Interviewer: The target is a histidine kinase from Bacteroidota, or possibly one domain of it. Residues are numbered along each chain.
Target sequence: MDEDSLKYASINEGIDSAMIIISNQLGNIKVVKNYSTLPLIECYPGKLNQVFLNILSNAIFAIDKSFDKRPGGQITITTCLHQANYVEIIIEDNGIGMDEDTRNKIFNPFFTTKEVGEGTGLGMSISHTIIMKHNGIIQIKSSPGDGARFIINLPLRQDTPT
The binder is a minibinder of 63 residues.
Starting binder sequence: SMSKTLRWYMKSPLAARGQFEGLPREERRKWILDQLADNEAELKEFLTDEEYEELKRFMKSFI

Predicted starting complex, target first:
């Protein structure tokens, strides 16, 4: 179903929907969910679901590179209210991580899998654009060997064009 | 006026300029056209037709 309309939706449900889609790829990866109770947010739920899918797929790839399917890989998902008018979403993995050059380029659409971040770079420029169109911010904290932490801040409401 | 989305995408070839600017013209052309082709679905998803054509013209100006 192709639906792309602004509406009020649950962030936690959106993340769980993305988890269902990638569930058969998890294998031995442990998923830890630290969800707060959140208000519905004004968003394009299908677009945000795409962001969650992209980040989760990159996390699985990074974990598989580090653990080679053995136990020990973990994805941690945290959601909370952040300040009065924002939701914060943190998706963290303990995979191979990224160096500074990769981290600085991963959202650039012309920084493709051809250069660095094969498997971890797909969809990240799209994810940045989606978050930007929601008037949000997406950030990465990562170092080689230390996994990756994607931090998304979204306002509860969108400024409707007049 | 130029939308926020188009401005974001137009920054990308400027940031990547060092990767193609020193190439011979035929290799620069290939790089530019490959980038447009590789990103076409994303660009069309988030840009209007007019904005997409404007970005293509901008990218091709580096050839």
């Amino acid at each position: 179903m192709d639906e792309d309309s602004l509406k009020y939706a649950s962030i936690n449900e959106g993340i769980d929907s993305a988890m269902i889609i990638i569930s058969n790829q998890l294998g031995n990866i442990k998923v830890v969910k630290n969800y707060s109770t959140l208000p519905l947010i004004e968003c394009y739920p299908g677009k945000l679901n795409q962001v969650f899918l992209n980040i989760l797929s990159n996390a699985i790839f990074a974990i598989d590179k580090s653990f080679d399917k053995r136990p020990g890989g973990q994805i941690t998902i945290t959601t909370c209210l952040h300040q009065a008018n924002y939701v914060e979403i943190i998706i963290e993995d303990n995979g191979i991580g990224m160096d500074e050059d990769t981290r600085n380029k991963i959202f650039n659409p012309f920084f493709t899998t051809k250069e660095v971040g094969e498997g971890t770079g797909l969809g990240m420029s799209i994810s940045h654009t989606i978050i930007m169109k929601h008037n949000g911010i997406i950030q990465i904290k990562s170092s080689p060997g230390d996994g990756a932490r994607f931090i998304i801040n979204l306002p509860l409401r969108q400024d409707t064009p007049t | 006026s130029m939308s926020k989305t188009l401005r974001w995408y137009m920054k990308s070839p400027l940031a990547a300029r060092g990767q193609f600017e020193g190439l011979p013209r035929e290799e620069r052309r290939k790089w530019i056209l490959d980038q447009l082709a590789d990103n076409e679905a994303e660009l069309k998803e988030f840009l209007t037709d007019e904005e997409y054509e404007e970005l293509k013209r901008f990218m091709k100006s580096f050839i």
How does this starting design sit on the target?

Designer: It uses three helices. From helix 1, the binder's Lys4, Thr5, Trp8 and Tyr9 reach the target helix that runs from Ser125 to Lys133, while Ser12 and Pro13 meet the loop around Asn108, Pro109 and Phe110. Helix 2 adds Gln35 and Asn39 on that loop, Glu42 and Phe46 on the target helix, and Glu45 in a salt bridge with the target's Lys47. Met59, on helix 3, also packs against Phe110. All of this comes from computation: the structures are models, and the effects of mutations are judged from predicted interfaces, not from experiment.

Interviewer: Evaluate the effect of Leu43 to Phe on the predicted affinity of the binder for the target.

Designer: Leu43 is on helix 2 and makes no steady contact with the target. Predicted affinity increases, by a large margin, so this variant becomes the current lead. Phe43 now packs against the target's Pro109 and Phe110. The likely reason is that a larger, aromatic side chain reaches a greasy patch that Leu leaves alone.

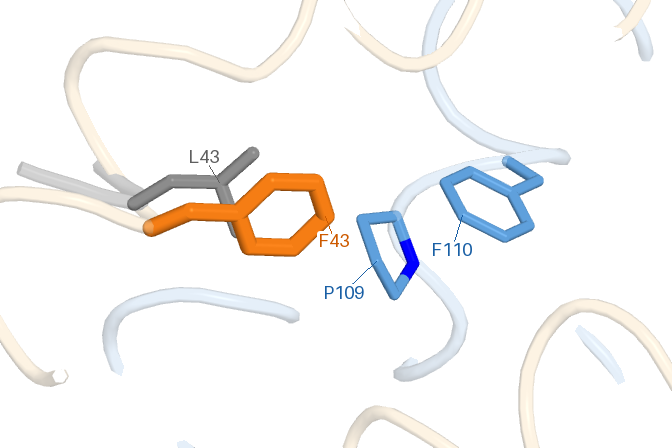
Leu43 to Phe beside the target's Pro109 and Phe110, with the old side chain in gray, the new one in orange and the target's residues in blue. These views use one predicted model apiece and draw its polar contacts as dashes; some don't hold up in repeat predictions, and the text doesn't count them.

Interviewer: I wonder if you could help me understand the effect of Gln19 to Phe on how well the binder is predicted to recognise the target.

Designer: Gln19 lies further along helix 1 and, in the current lead, rests against the target's Phe111. Predicted recognition suffers badly, and the lead stays as it is. The model doesn't settle on a trustworthy placement for this variant, so there are no new contacts to interpret. Phe beside Phe111 sounds reasonable on paper, and the contacts don't explain the loss.

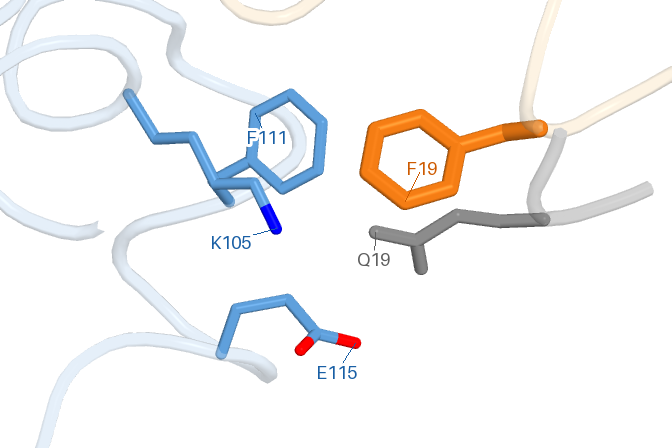
Gln19 to Phe, with the variant laid onto the earlier design's pose, near the target's Lys105, Phe111 and Glu115.

Interviewer: With respect to the target, is the variant with both Glu42 to Asp and Glu45 to Lys predicted to bind more tightly than the current lead?

Designer: Both residues are on helix 2. Glu42 hydrogen-bonds to the target's Ser125 and packs on Ser125 and Ile126, while Glu45 forms the salt bridge with Lys47. No; predicted binding is far weaker, and neither mutation is kept. The model loses a dependable pose. Lys45 would place positive charge near the target's positive Lys47, which may contribute, but the two mutations can't be separated here.

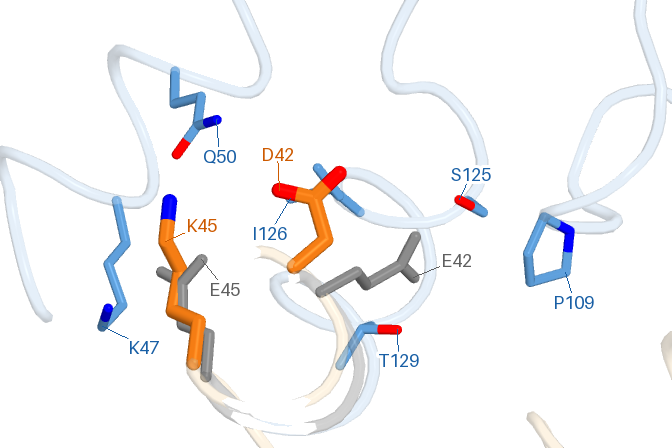
Glu42 to Asp and Glu45 to Lys, with the target's Lys47, Gln50, Pro109, Ser125, Ile126 and Thr129.

Interviewer: What is the expected affinity change for the Lys4 to Tyr variant?

Designer: Lys4, near the start of helix 1, packs against the target's Met132 and hydrogen-bonds to Asn135. The prediction is a plain decrease, so Lys4 stays. Tyr4 keeps the packing on Met132 but not the bond to Asn135, and a new hydrogen bond from Ser12 to Asn108 doesn't make up for it. Probably the long, charged side chain suits this polar edge better than a ring does.

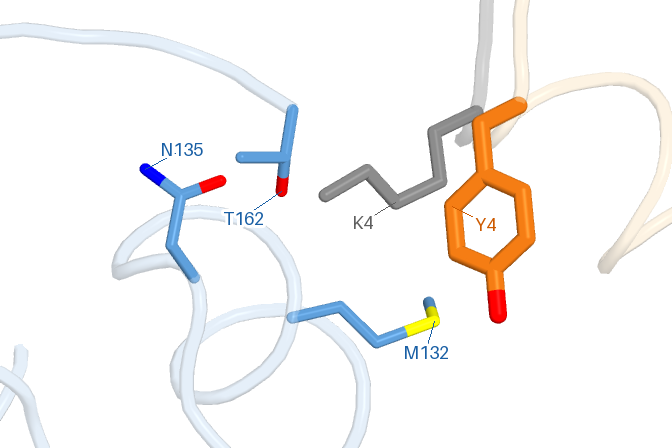
Lys4 to Tyr near the target's Met132, Asn135 and Thr162.

Interviewer: Do Thr5 to Ile and Glu42 to Met, made together, improve predicted binding, or are they a liability?

Designer: Thr5, on helix 1, packs against the target's Met132. Glu42 has the Ser125 and Ile126 contacts described earlier. Together the mutations improve predicted binding, and both go into the current lead. Ile5 now touches Thr129, Met132 and Lys133. Met42 gives up the hydrogen bond to Ser125 but packs on Pro109, Ser125 and Ile126. More greasy surface against the target helix is a plausible reason, though the credit can't be divided between the two.

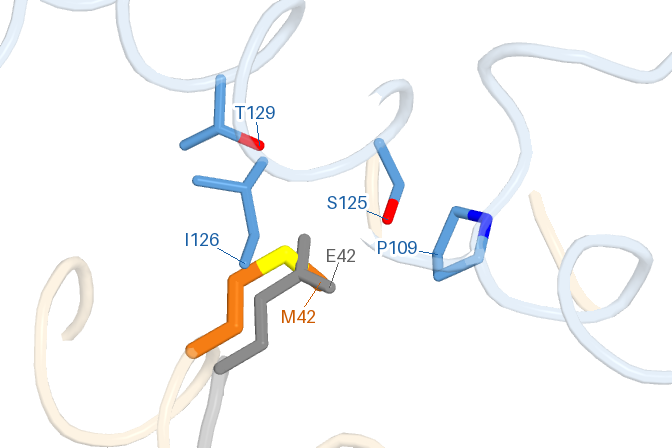
Glu42 to Met, with the target's Pro109, Ser125, Ile126 and Thr129.

Interviewer: We would like to know, if possible, whether the Gln35 to Arg variant should be considered a predicted downgrade from the current lead.

Designer: Gln35 is at the start of helix 2, resting on the target's Phe110. No, it's a predicted upgrade, and Arg35 joins the lead. It keeps the contact with Phe110, adds one with Thr112, and forms a salt bridge with Glu115. That pairing of opposite charges is the likely gain.

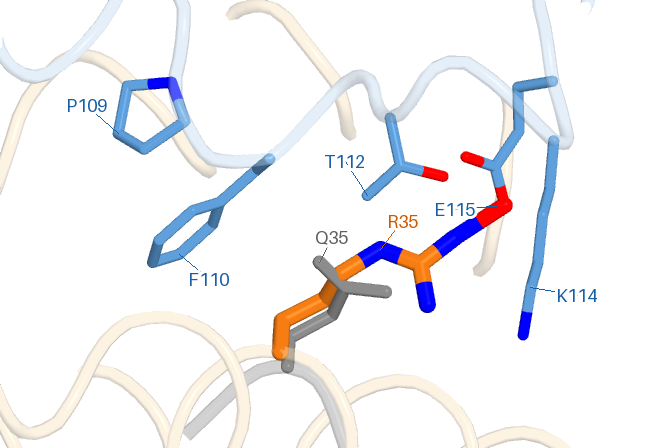
Gln35 to Arg among the target's Pro109, Phe110, Thr112, Lys114 and Glu115.

Interviewer: Evaluate the effect of Lys4 to Arg on the predicted affinity of the binder for the target.

Designer: In the current lead, Lys4 packs on the target's Met132, hydrogen-bonds to that residue's backbone, and also bonds to Asn135. There is no discernible effect on predicted affinity, so the lead keeps Lys4. Arg4 still packs on Met132 and bonds to its backbone, but swaps Asn135 for the backbone of Gly136. Arg has the same positive charge and a similar reach, which probably explains why it serves as well.

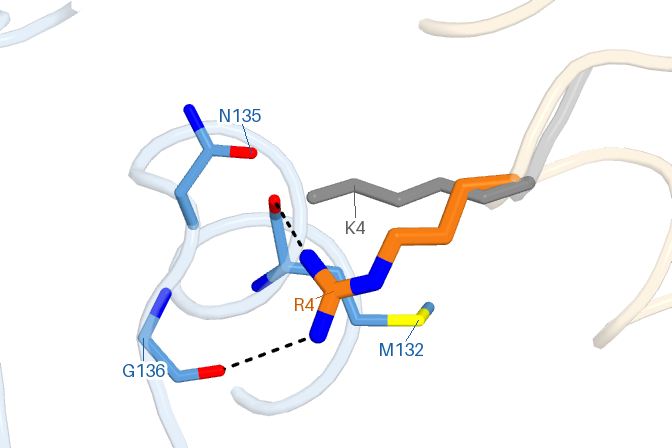
Lys4 to Arg beside the target's Met132, Asn135 and Gly136.

Interviewer: I wonder if you could help me understand the effect of Glu45 to Trp on how well the binder is predicted to recognise the target.

Designer: Glu45 still holds its salt bridge with the target's Lys47. Predicted recognition suffers severely, and the mutation is dropped. No reliable pose emerges for Trp45. Trp is bulky and uncharged, so it can't form a salt bridge with Lys47, and losing that charge match is the likeliest problem.

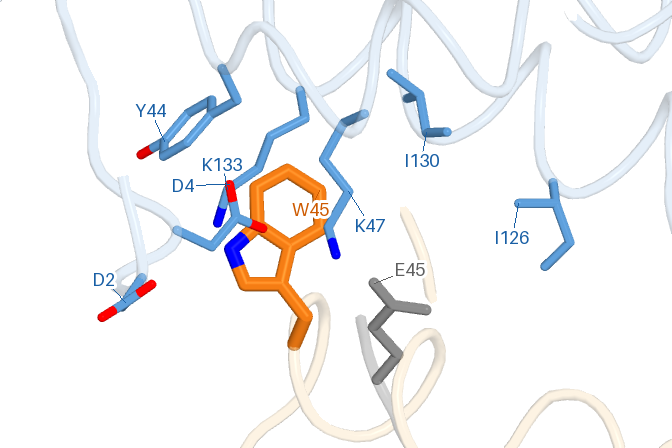
Glu45 to Trp, with the target's Asp2, Asp4, Tyr44, Lys47, Ile126, Ile130 and Lys133.

Interviewer: With respect to the target, is the Tyr9 to Arg variant of the binder predicted to bind more tightly than the current lead?

Designer: Tyr9, in the middle of helix 1's contact face, both packs on and hydrogen-bonds to the target's Thr129. No; binding is predicted to be much weaker, and Tyr9 remains. The model finds no placement worth trusting. Arg gives up the aromatic ring and brings a charge, which seems a poor trade at this spot.

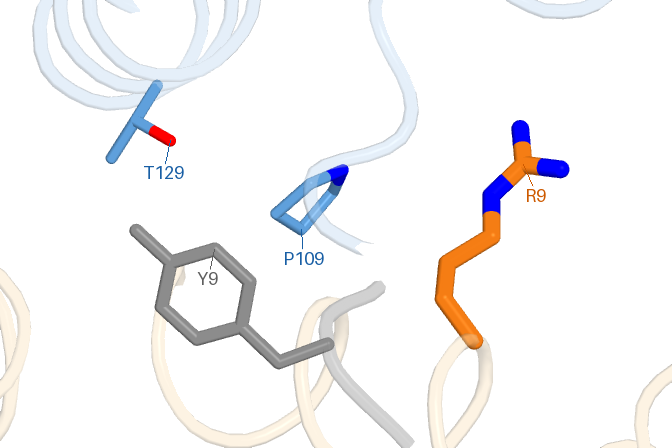
Tyr9 to Arg, with the variant laid onto the earlier design's pose, near the target's Pro109 and Thr129.

Interviewer: What is the expected affinity change for the Phe43 to Leu variant?

Designer: This reverses the first mutation. In the current lead, Phe43 makes only light contact with the target's Phe110. A large decrease is predicted, so Phe43 stays. Leu43 has no steady contact at all. Nearby, Met42 loses its packing on Ser125 and Phe46 loses Ile126, although Tyr9 gains Pro109. The smaller, non-aromatic side chain probably falls short, but so light a contact doesn't fully account for so large a drop.

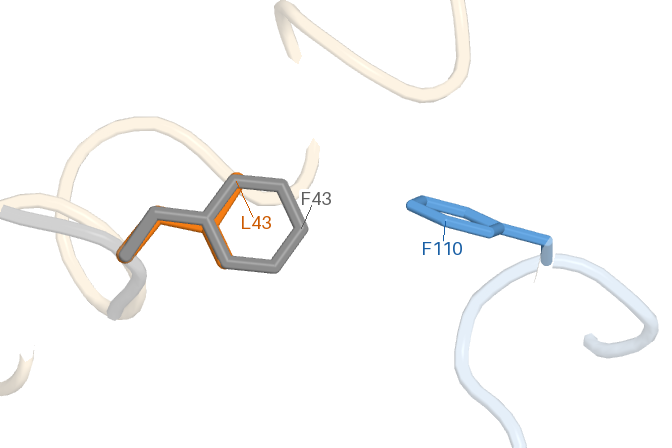
Phe43 to Leu beside the target's Phe110.

Interviewer: Do Arg35 to Leu and Phe46 to Gln, made together, improve predicted binding, or are they a liability?

Designer: Arg35 has its salt bridge with the target's Glu115 and its packing on Phe110 and Thr112. Phe46, further along helix 2, packs on Ile126, Thr129, Ile130 and Lys133. The pair is a serious predicted liability, and neither mutation is adopted. No dependable pose remains. One mutation removes a charge and the other a greasy ring, so either could be to blame, and this variant can't say which.

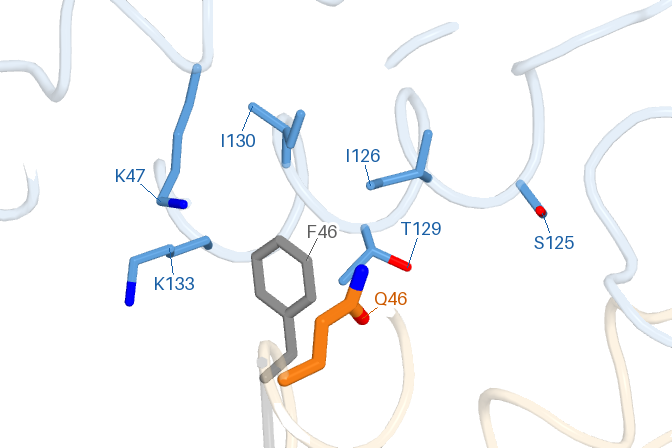
Phe46 to Gln, with the variant laid onto the earlier design's pose, near the target's Lys47, Ser125, Ile126, Thr129, Ile130 and Lys133.

Interviewer: We would like to know, if possible, whether the Arg35 to Glu variant should be considered a predicted downgrade from the current lead.

Designer: Here Arg35 changes alone, with the same contacts to Glu115, Phe110 and Thr112 at stake. Yes, it's a steep predicted downgrade, and Arg35 stays. Glu35 touches only Phe110. The hydrogen bonds from Ser12's backbone to Asn108 and from Asn39 to the backbone of Pro109 disappear too. Negative charge facing the target's negative Glu115 is the likely fault.

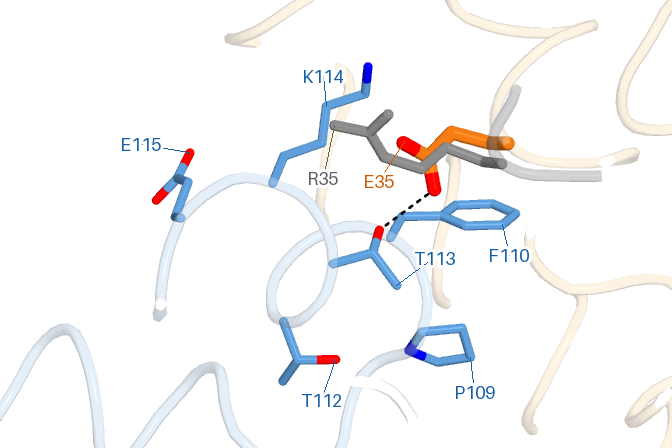
Arg35 to Glu among the target's Pro109, Phe110, Thr112, Thr113, Lys114 and Glu115.

Interviewer: Evaluate the effect of Pro13 to Phe on the predicted affinity of the binder for the target.

Designer: Pro13, on helix 1, packs against the target's Phe110. Predicted affinity increases by a large margin, and Phe13 enters the current lead. It packs on the same Phe110. Around it, Tyr9 trades packing on Thr129 for Pro109, while Ser12 loses Pro109 and Trp31 loses Phe110. A bigger aromatic surface against Phe110 may be what helps, though the list of contacts hardly grows.

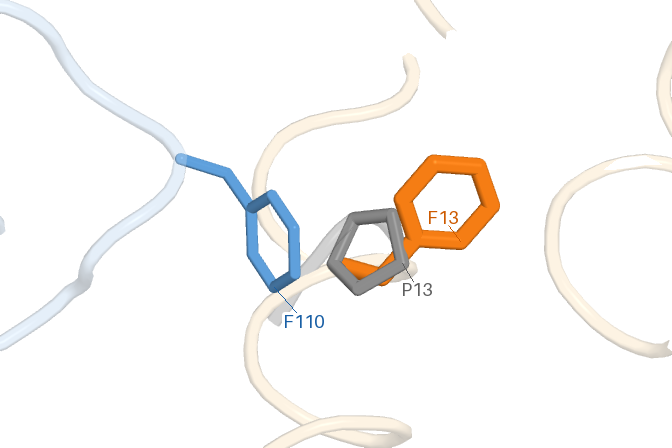
Pro13 to Phe beside the target's Phe110.

Interviewer: I wonder if you could help me understand the effect of Ser12 to Gly together with Asn39 to Leu on how well the binder is predicted to recognise the target.

Designer: Ser12, on helix 1, hydrogen-bonds through its backbone to the target's Asn108 and packs on Phe110. Asn39, on helix 2, bonds to the backbone of Pro109. Predicted recognition suffers greatly, and both mutations are left out. The whole binder shifts: Gly12 only grazes Pro109 and Phe110, Leu39 moves onto Leu122, and Lys4 loses all its contacts. Losing Asn39's polar group may matter, but the mutations came as a pair.

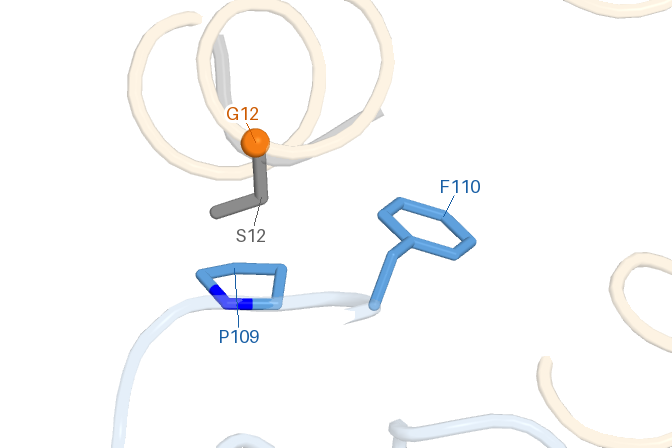
Ser12 to Gly, with the old binder laid onto the new pose, near the target's Pro109 and Phe110.

Interviewer: With respect to the target, is the Phe43 to Glu variant of the binder predicted to bind more tightly than the current lead?

Designer: Phe43 packs on the target's Phe110 in this lead. No; predicted binding is plainly weaker, and Phe43 is retained. Glu43 has just a faint contact with Phe110, even though the binder's Ala16 moves onto that residue. A charged side chain without a ring is probably a poor partner for an aromatic one here.

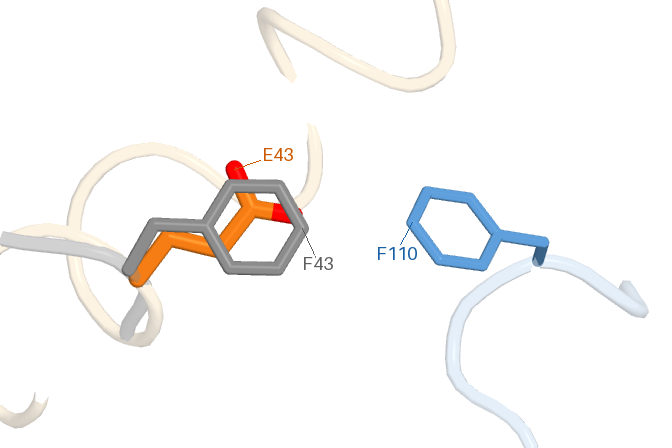
Phe43 to Glu beside the target's Phe110.

Interviewer: What is the expected affinity change for the Met59 to Asp variant?

Designer: Met59 is helix 3's contact with the target, packing on Phe110. A large decrease is predicted, so Met59 stays. Asp59 scarcely meets Phe110. Arg35 also loses Thr112 and its salt bridge with Glu115, and Phe46 loses Lys133. Swapping a greasy side chain for a short, charged one is the likely cause.

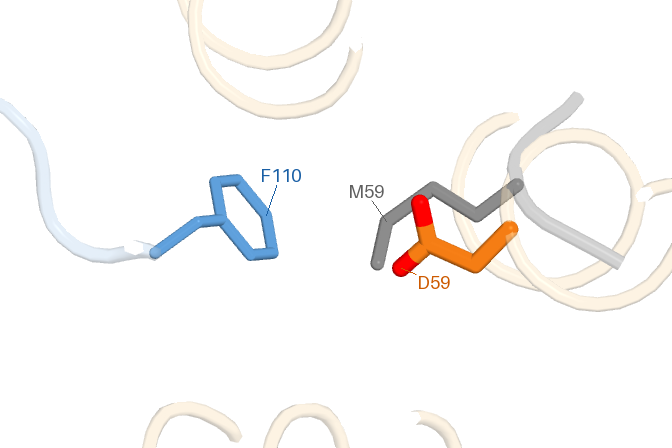
Met59 to Asp beside the target's Phe110.

Interviewer: Which design stands at the end?

Designer: The one carrying Thr5 to Ile, Pro13 to Phe, Gln35 to Arg, Glu42 to Met and Leu43 to Phe. It is predicted to bind far better than the start, with a confidently modelled interface. Whether it binds in reality is unknown.
Final binder sequence: SMSKILRWYMKSFLAARGQFEGLPREERRKWILDRLADNEAMFKEFLTDEEYEELKRFMKSFI

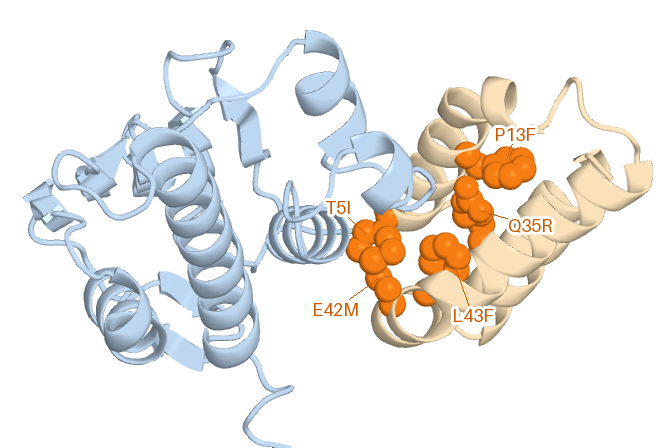
The whole final complex, with the target in pale blue, the binder in pale orange and the side chains that differ from the start as orange spheres.

Interviewer: So what does this target want from a binder?

Designer: The predictions favor a greasy, largely aromatic cluster around the target's Phe110. Position 43 wants Phe, since both Leu and Glu do worse; position 13 favors Phe over Pro, and position 59 favors Met over Asp. Charges should be matched around that cluster: Arg at 35 facing Glu115, never Glu, and Glu at 45 facing Lys47, where Trp fails. Position 4 wants a long, positive side chain, Lys or Arg, near Met132 and Asn135.

Along the target helix, Tyr9 is worth keeping over Arg, and Ile5 with Met42 helps as a pair. Evidence for keeping Phe46, Ser12 and Asn39 is softer, because each changes only alongside another residue. Gln19 should also stay, though why Phe fails there is unclear. What to avoid is like charge facing like, acidic side chains against Phe110, and the assumption that any added aromatic helps: in these predictions Phe pays off at 13 and 43, but not at 19.